# Editing a nanobody against a bacterial DUF465 protein

The target was a bacterial DUF465 domain-containing protein, possibly a single domain of it.

Target sequence: MSLSEEEIEQIKQKLAVLKIEHRDLDTAIGSLQQQAYVDQMQMRRMKKRKLFLKDMIHRLESMLIPDMPA

Starting nanobody: QVQLQESGGGLVQPGGSLRLSCAASGRTFFIFSYGWFRQAPGKGREFVASIDYDGRNTDYTDSVKGRFTISRDNAKNTMYLQMNNLKPEDTATYYCARGLLGGNIRDPNGYMHWGQGTQVTVSS

Here is the predicted structure of the unmutated complex.
Amino acid sequence: MSLSEEEIEQIKQKLAVLKIEHRDLDTAIGSLQQQAYVDQMQMRRMKKRKLFLKDMIHRLESMLIPDMPA
Amino acid sequence: QVQLQESGGGLVQPGGSLRLSCAASGRTFFIFSYGWFRQAPGKGREFVASIDYDGRNTDYTDSVKGRFTISRDNAKNTMYLQMNNLKPEDTATYYCARGLLGGNIRDPNGYMHWGQGTQVTVSS
Repeated sequence: MSLSEEEIEQIKQKLAVLKIEHRDLDTAIGSLQQQAYVDQMQMRRMKKRKLFLKDMIHRLESMLIPDMPA
Repeated sequence: QVQLQESGGGLVQPGGSLRLSCAASGRTFFIFSYGWFRQAPGKGREFVASIDYDGRNTDYTDSVKGRFTISRDNAKNTMYLQMNNLKPEDTATYYCARGLLGGNIRDPNGYMHWGQGTQVTVSS
């Protein structure tokens, strides 16, 4: 079942937002890892969120690939 | 165009419960935040509750905290509002709405695409 033009644009807009969030979180994780003390539970939550964002980005990118075989 | 359809409204006695549903068409339900608003006769639309796209964050107007619970099932393209301990002041038409990216979740202008509404009446 193919996506409408509106749905394609919605997915592209969401991808842009998610990629920014992922990059910002990756930078924040890197900054925290350079500190002398790191809250390990905070670090685990941030890494879990980063993985969720990566998976969501992959899912949305996959939806933009046409269903019809090449 | 996305279509939003509310259901589950009705007449209930004070202290009673209702569960509202909001079914969305299309394949992009899971990427949006959603909210519930209500409108009593002669008043503007009032924010009730919101839920972000992944369900991590919810928000409620103060008058419903502890009584109403918003939830979503992305596999069914459906959002819910569980309303417990209903009071006469909860009487209104309830609307679901899809949130704009970056929109203010408490402001009706932060939402696009609205349902037709379902009536909730709390009366003895």

Numbering runs sequentially along each chain, without an antibody scheme. The target's largely helical site included a polar stretch (Glu6, Glu7, Gln10, Gln13, Lys14) and hydrophobic residues (Ile11, Phe52, Met56, Leu60, Met63) bordered by Arg49 and Arg59.

All structures and binding effects here were computed, and none has been tested experimentally. Each trial edited the best design so far, called the parent. Edited residues always belong to the nanobody, whose binding loops are CDR1, CDR2 and CDR3.

## Trial 1: Ile31Ala, Phe32Tyr, Arg56Ile

In CDR1, Ile31 lay against the target's Gln10, Ile11, Lys14 and Leu60, and Phe32 against Gln10. In CDR2, Arg56 touched the target's like-charged Arg49. The predicted effect was strongly negative, with no reliable placement on the target. Shrinking Ile31 may have left a gap, though no edit was isolated.

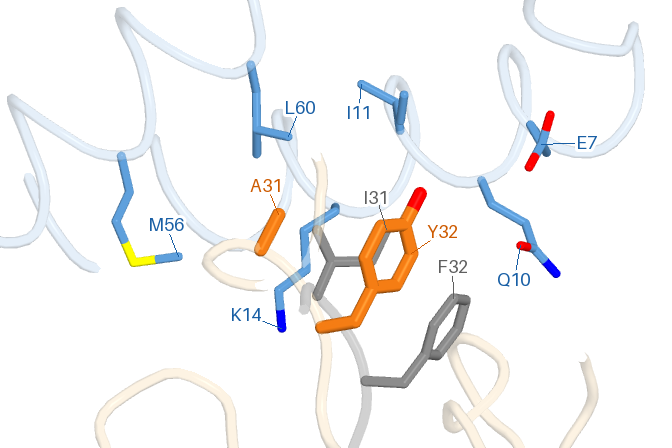
Ile31Ala and Phe32Tyr near target Gln10, Ile11, Lys14 and Leu60, with old side chains gray, new ones orange and target residues blue. Dashes in these pictures mark polar contacts in a single prediction; a bond that most other predictions lack is treated as absent in the text.

## Trial 2: Thr28Arg, Tyr53Val, Arg56Ser

CDR1's Thr28 touched the target's Glu7 and Ile11 and hydrogen-bonded to Gln10. CDR2's Tyr53 rested on target Lys14, Phe52 and Met56 and hydrogen-bonded to Arg49, which Arg56 also touched. This combination had a large negative predicted effect and gave no dependable complex. Valine probably could not span the surface that tyrosine covered.

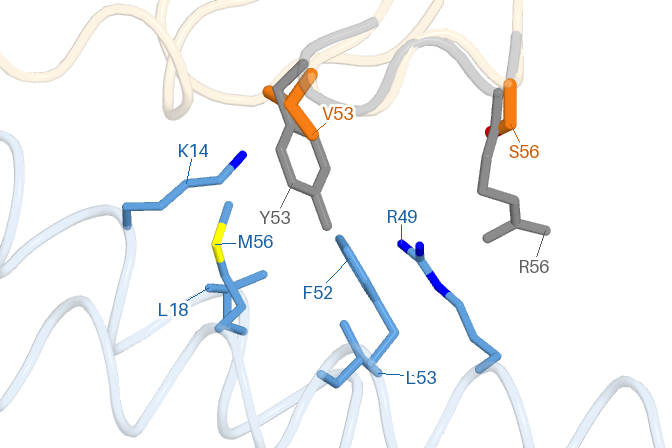
Tyr53Val and Arg56Ser overlaid on the parent's pose, near target Arg49, Phe52 and Met56.

## Trial 3: Gly26Arg, Phe30Leu, Tyr53Phe

In CDR1, Gly26 grazed the target's Glu7, while Phe30 nestled against Met56, Arg59, Leu60 and Met63. Tyr53 supplied its hydrogen bond to target Arg49. The prediction was sharply negative, and the binding geometry became uncertain. Losing Phe30's ring, Tyr53's hydroxyl or glycine's flexibility could each have contributed.

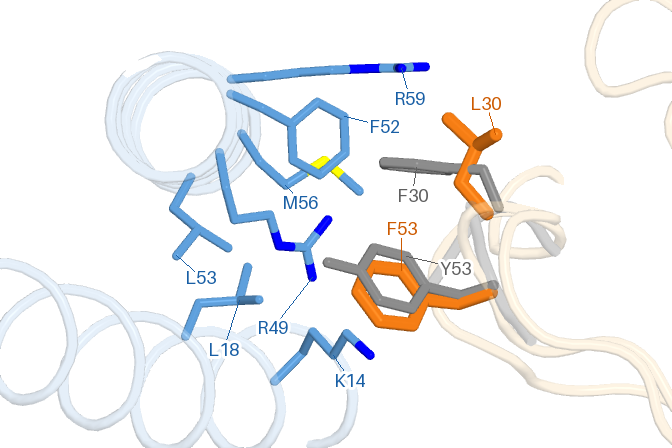
Tyr53Phe and Phe30Leu overlaid on the parent's pose, near target Arg49, Phe52, Met56 and Arg59.

## Trial 4: Phe32Ser

Phe32 contacted only the target's Gln10. Replacing it had a strongly negative predicted effect, leaving no credible pose. That contact hardly explains so large a loss, so the ring may also have supported the shape of CDR1.

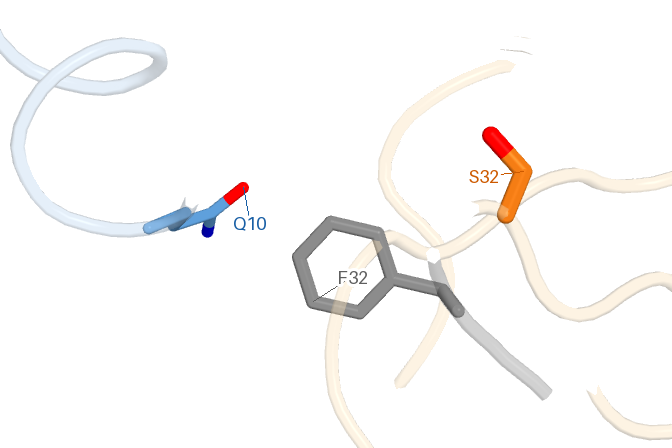
Phe32Ser beside target Gln10.

## Trial 5: Phe32Tyr, Tyr53Pro

Phe32 leaned on the target's Gln10, and Tyr53 on Lys14, Phe52 and Met56. The predicted effect was heavily negative, and the nanobody found no settled position. Proline removes the aromatic surface and constrains the backbone, which may have disturbed CDR2.

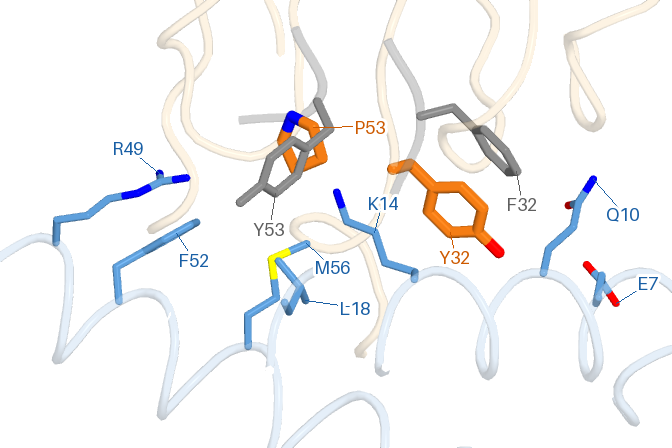
Tyr53Pro and Phe32Tyr near target Gln10, Lys14, Phe52 and Met56.

## Trial 6: Asn104Asp

Asn104, in CDR3, had no persistent contact with the target. The predicted effect was neutral, and the parent was kept. Aspartate also stayed clear, which probably explains why its charge mattered little.

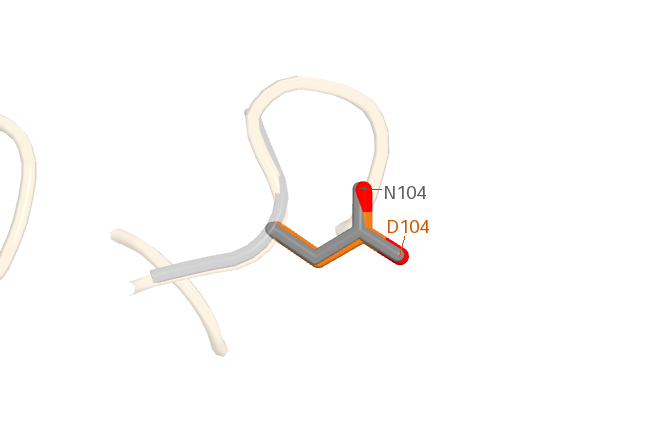
Asn104Asp, with no target residue close enough to draw.

## Trial 7: Phe30Trp, Tyr53His

Phe30 and Tyr53 both touched the target's Met56, with Phe30 extending to Leu60 and Met63, and Tyr53 to Phe52. A large negative effect was predicted, without a trustworthy complex. Both replacements were aromatic, suggesting that ring size or polarity matters at one or both positions.

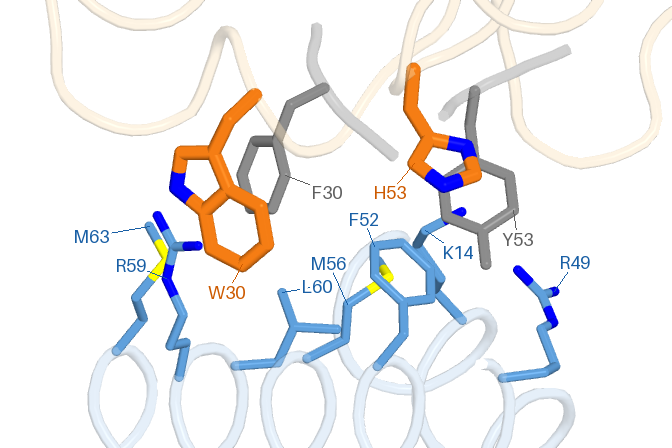
Phe30Trp and Tyr53His near target Phe52, Met56, Leu60 and Met63.

## Trial 8: Leu101Asn

CDR3's Leu101 rested against the target's Gln13. The predicted effect was positive, and this variant became the parent. Asn101 only brushed target Val17, but neighboring Leu100 gained contact with Gln10 and Gln13 and a backbone hydrogen bond to Lys14. A polar residue may have let the loop settle better against this polar stretch.

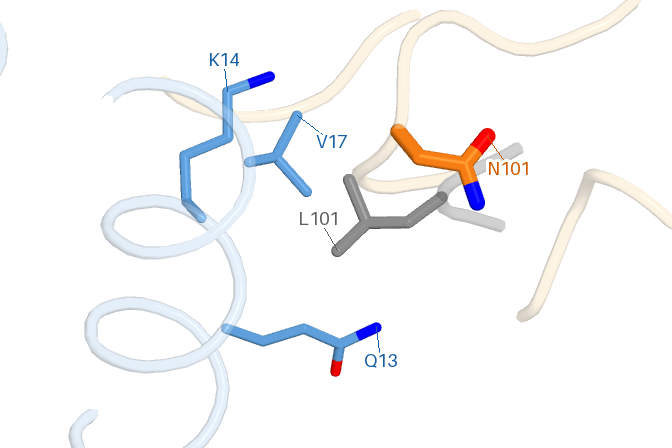
Leu101Asn near target Gln13, Lys14 and Val17.

## Trial 9: Phe30Asn, Phe32Tyr

Phe30 covered the target's Met56, Leu60 and Met63, while Phe32 met Gln10. Here the predicted effect was strongly negative, and no convincing pose emerged. A small amide seems a poor match for that hydrophobic patch, although Tyr32 may share responsibility.

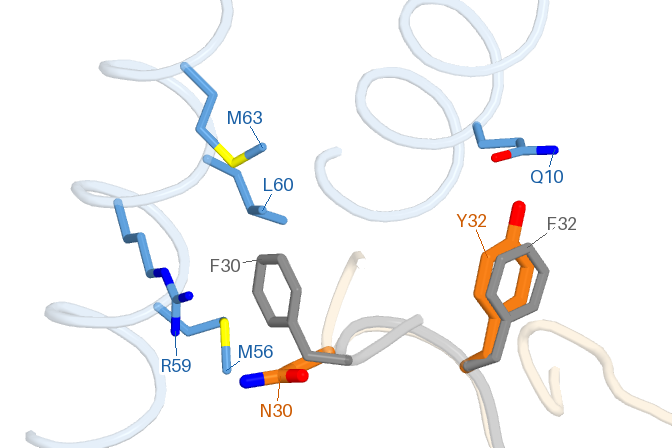
Phe30Asn and Phe32Tyr overlaid on the parent's pose, near target Gln10, Met56, Leu60 and Met63.

## Trial 10: Thr28Ile, Leu100Asn, Met112Asp

Thr28 touched the target's Glu7 and Ile11 and hydrogen-bonded to Gln10. In CDR3, Leu100 lay along target Gln10, Gln13 and Lys14, and Met112 skimmed Gln13. Together the edits had a positive predicted effect, and all were carried forward.

Ile28 packed against target Glu7, Gln10 and Ile11, while Asn100 and Asp112 made no lasting contact. The nanobody's Arg98 formed a salt bridge with target Glu6, as in the starting design. Extra nonpolar surface at position 28 may have helped, but so may a CDR3 rearrangement.

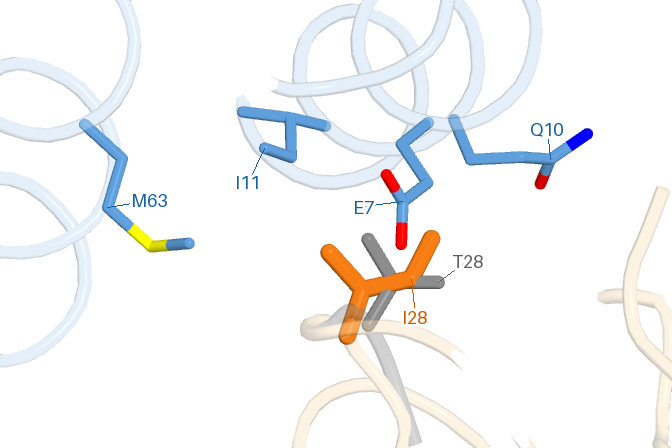
Thr28Ile near target Glu7, Gln10 and Ile11.

## Trial 11: Arg27Lys, Ile28Thr, Phe30Glu

CDR1's Arg27 touched the target's Met1, Leu3 and Met63, hydrogen-bonding to Met1's backbone and, through its own backbone, to Glu7. Ile28 lay by target Ile11, and Phe30 on the Met56 patch. The predicted effect was negative.

Lys27 lost target Met1 and Met63, Thr28 recovered its hydrogen bond to Gln10, and Glu30 traded hydrophobic packing for a salt bridge with Arg59. Tyr53 gained contact with target Leu18, while Arg98 lost Glu6. The new charge pair apparently could not offset the losses.

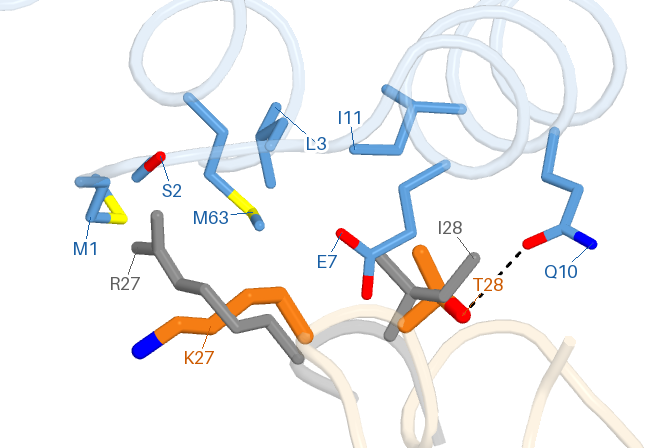
Arg27Lys and Ile28Thr near target Met1, Leu3, Glu7, Gln10 and Ile11.

## Trial 12: Gly26Lys, Ile31Val, Arg98His

Gly26 grazed the target's Glu7, Ile31 touched Gln10, Lys14 and Leu60, and Arg98 paired with Glu6. The result was a large negative predicted effect and an unreliable pose. Histidine, shorter and mostly uncharged, would struggle to keep that salt bridge, though either CDR1 edit could also have hurt.

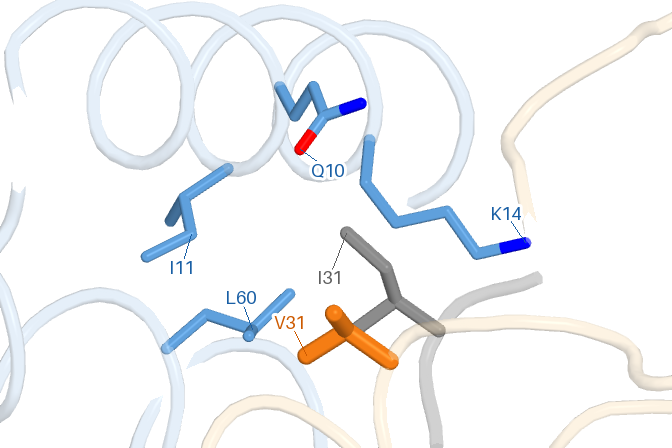
Ile31Val near target Gln10, Ile11, Lys14 and Leu60.

## Trial 13: Phe30Leu, Tyr53Asn, Asn101Phe

Phe30 and Tyr53 flanked the target's Met56, and Asn101 now lightly touched Lys14. The prediction was strongly negative, with no well-defined complex. Removing both rings probably stripped away much of the hydrophobic packing, while Phe101's part remained unclear.

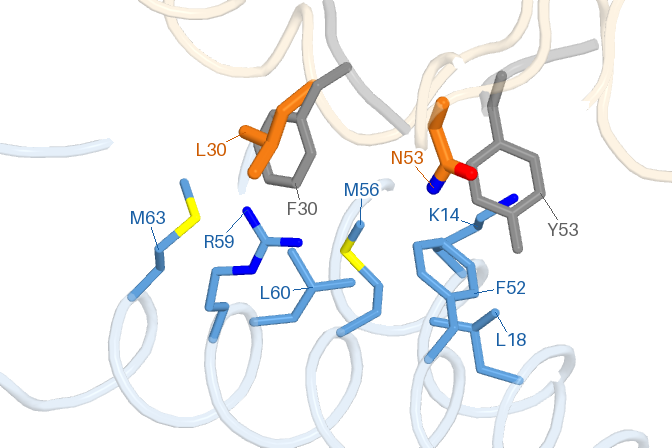
Tyr53Asn and Phe30Leu near target Phe52, Met56, Leu60 and Met63.

## Trial 14: Pro108Glu

CDR3's Pro108 made no sustained target contact. The predicted effect was negligible, so the parent stood. Glutamate likewise remained off the interface, where it presumably had little influence.

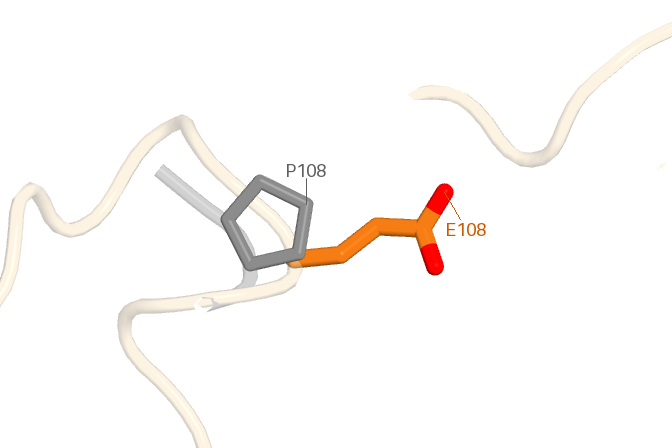
Pro108Glu, with no target residue within drawing range.

## Trial 15: Ser33Asp, Asn101Gln

CDR1's Ser33 had no stable target contact, and Asn101 just reached the target's Lys14. The predicted effect was positive, making this the new parent.

Gln101 hydrogen-bonded to target Gln10 and to the backbones of Gln10 and Lys14, and packed against Gln13 and Lys14. Its extra methylene plausibly brought the amide within reach. Asp33 made no steady contact, but an indirect contribution could not be excluded.

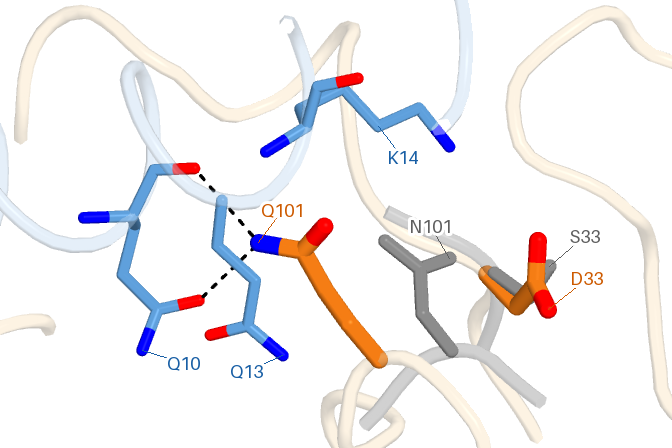
Asn101Gln and Ser33Asp, with target Gln10, Gln13 and Lys14.

## Trial 16: Ile28Glu, Phe30Leu

Ile28 lay against the target's Glu7, Gln10 and Ile11, and Phe30 against Met56, Arg59, Leu60 and Met63. The predicted effect was steeply negative, and the placement became doubtful. Target Glu7 may have repelled Glu28, and leucine may have covered the patch less fully.

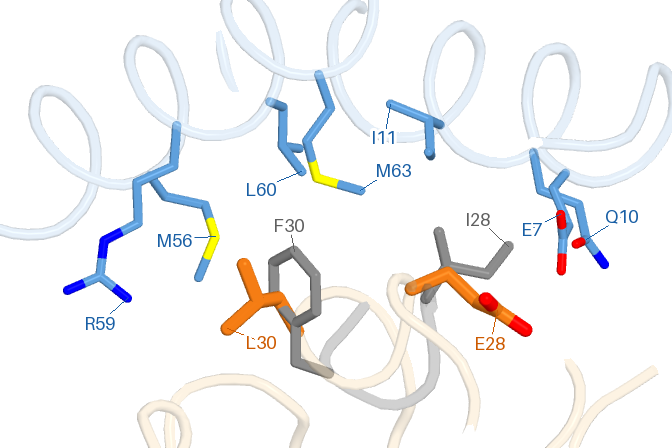
Ile28Glu and Phe30Leu near target Glu7, Ile11, Met56 and Leu60.

## Trial 17: Tyr53Arg

Tyr53 rested on the target's Lys14, Phe52 and Met56 and hydrogen-bonded to Arg49. This single edit had a large negative predicted effect. Arg53 kept Met56 but sat near the positive Lys14 and Arg49. The nanobody's Arg56 lost contact with Arg49, and Gln101 lost its bond to Lys14's backbone. Charge repulsion probably compounded the loss of the ring.

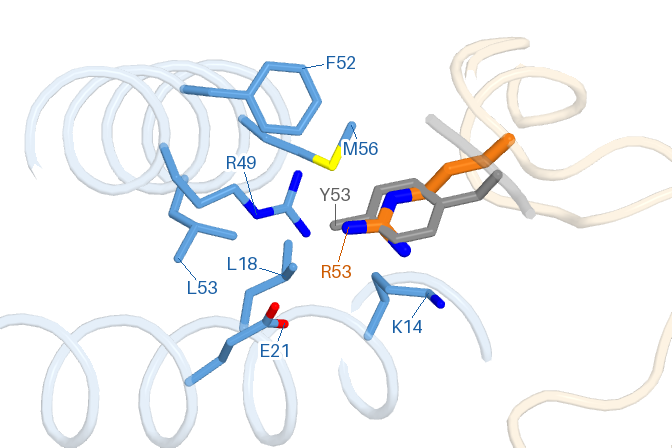
Tyr53Arg among target Lys14, Arg49, Phe52 and Met56.

## Trial 18: Phe32Tyr, Asp54Glu, Arg98Pro

Phe32 touched the target's Gln10, CDR2's Asp54 touched Phe52 and formed a salt bridge with Arg49, and Arg98 paired with Glu6. The predicted effect was strongly negative.

Glu54 kept its salt bridge, but Pro98 lost target Glu6 and Tyr32 only skimmed Gln10. Arg27 lost its bond to target Glu7, Ile31 gained Met56, and Tyr53 exchanged its Arg49 bond for one to Glu21 while reaching Leu18. These scattered changes suggested a shifted, less favorable fit.

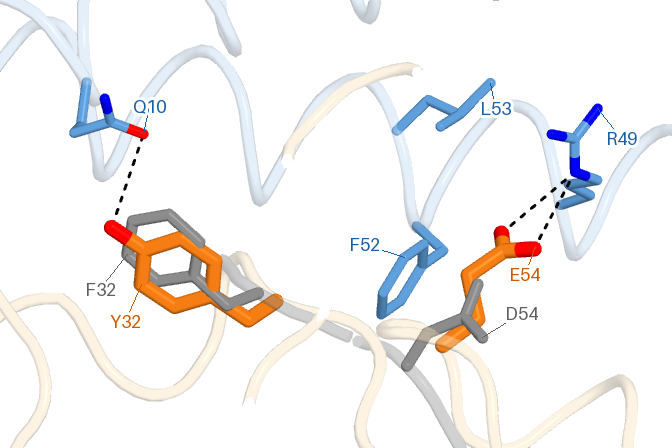
Asp54Glu and Phe32Tyr near target Gln10, Arg49 and Phe52.

## Trial 19: Arg27Lys

Arg27 touched the target's Met1, Leu3 and Met63, with hydrogen bonds to Met1 and Glu7. The predicted effect was essentially neutral, and arginine stayed. Lys27 retained the Met1 and Leu3 packing and the Glu7 bond, losing Met63 and the bond to Met1. This suggested that trial 11's decline came mainly from its other edits.

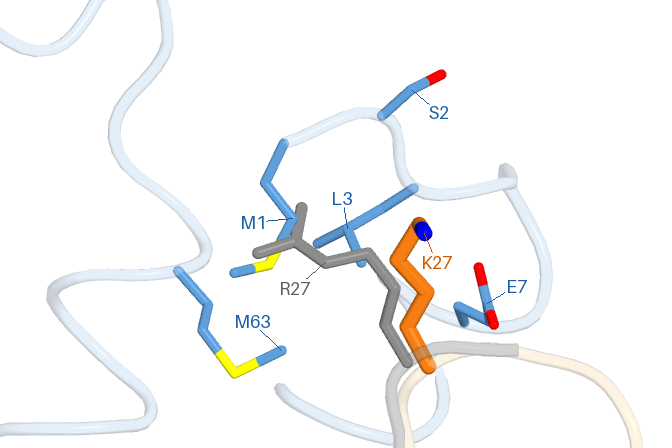
Arg27Lys near target Met1, Leu3, Glu7 and Met63.

## The best design and what the target favors

The best design came from trial 15 and carried Thr28Ile, Ser33Asp, Leu100Asn, Leu101Gln and Met112Asp. Its interface was modeled confidently, and its predicted binding was far better than the starting design's.

Final sequence: QVQLQESGGGLVQPGGSLRLSCAASGRIFFIFDYGWFRQAPGKGREFVASIDYDGRNTDYTDSVKGRFTISRDNAKNTMYLQMNNLKPEDTATYYCARGNQGGNIRDPNGYDHWGQGTQVTVSS

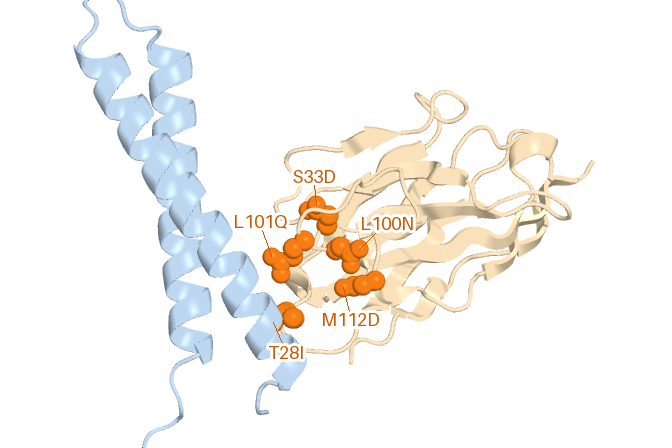
The final complex, with the target pale blue, the nanobody pale orange and side chains that differ from the start as orange spheres.

The predictions favored a hydrophobic and aromatic center: Phe30 on the target's Met56, Leu60 and Met63, Ile31 by Leu60 and Lys14, Phe32 by Gln10, and Tyr53 across Phe52 and Met56. Single edits supported Phe32 and Tyr53, while the evidence for Phe30 and Ile31 came from combinations.

Around that center, the favored design placed Ile28 against target Ile11 and a hydrogen-bonding amide, Gln101, against Gln10 and Lys14. Acidic Asp54 paired with target Arg49, and basic Arg98 with Glu6. Position 27 accepted arginine or lysine, and positions 104 and 108 tolerated acidic residues.

The predictions argued against a small polar residue at position 32 and positive charge at position 53. Less directly, they discouraged replacing Phe30, shrinking Ile31, putting an acid at position 28 or giving up Arg98.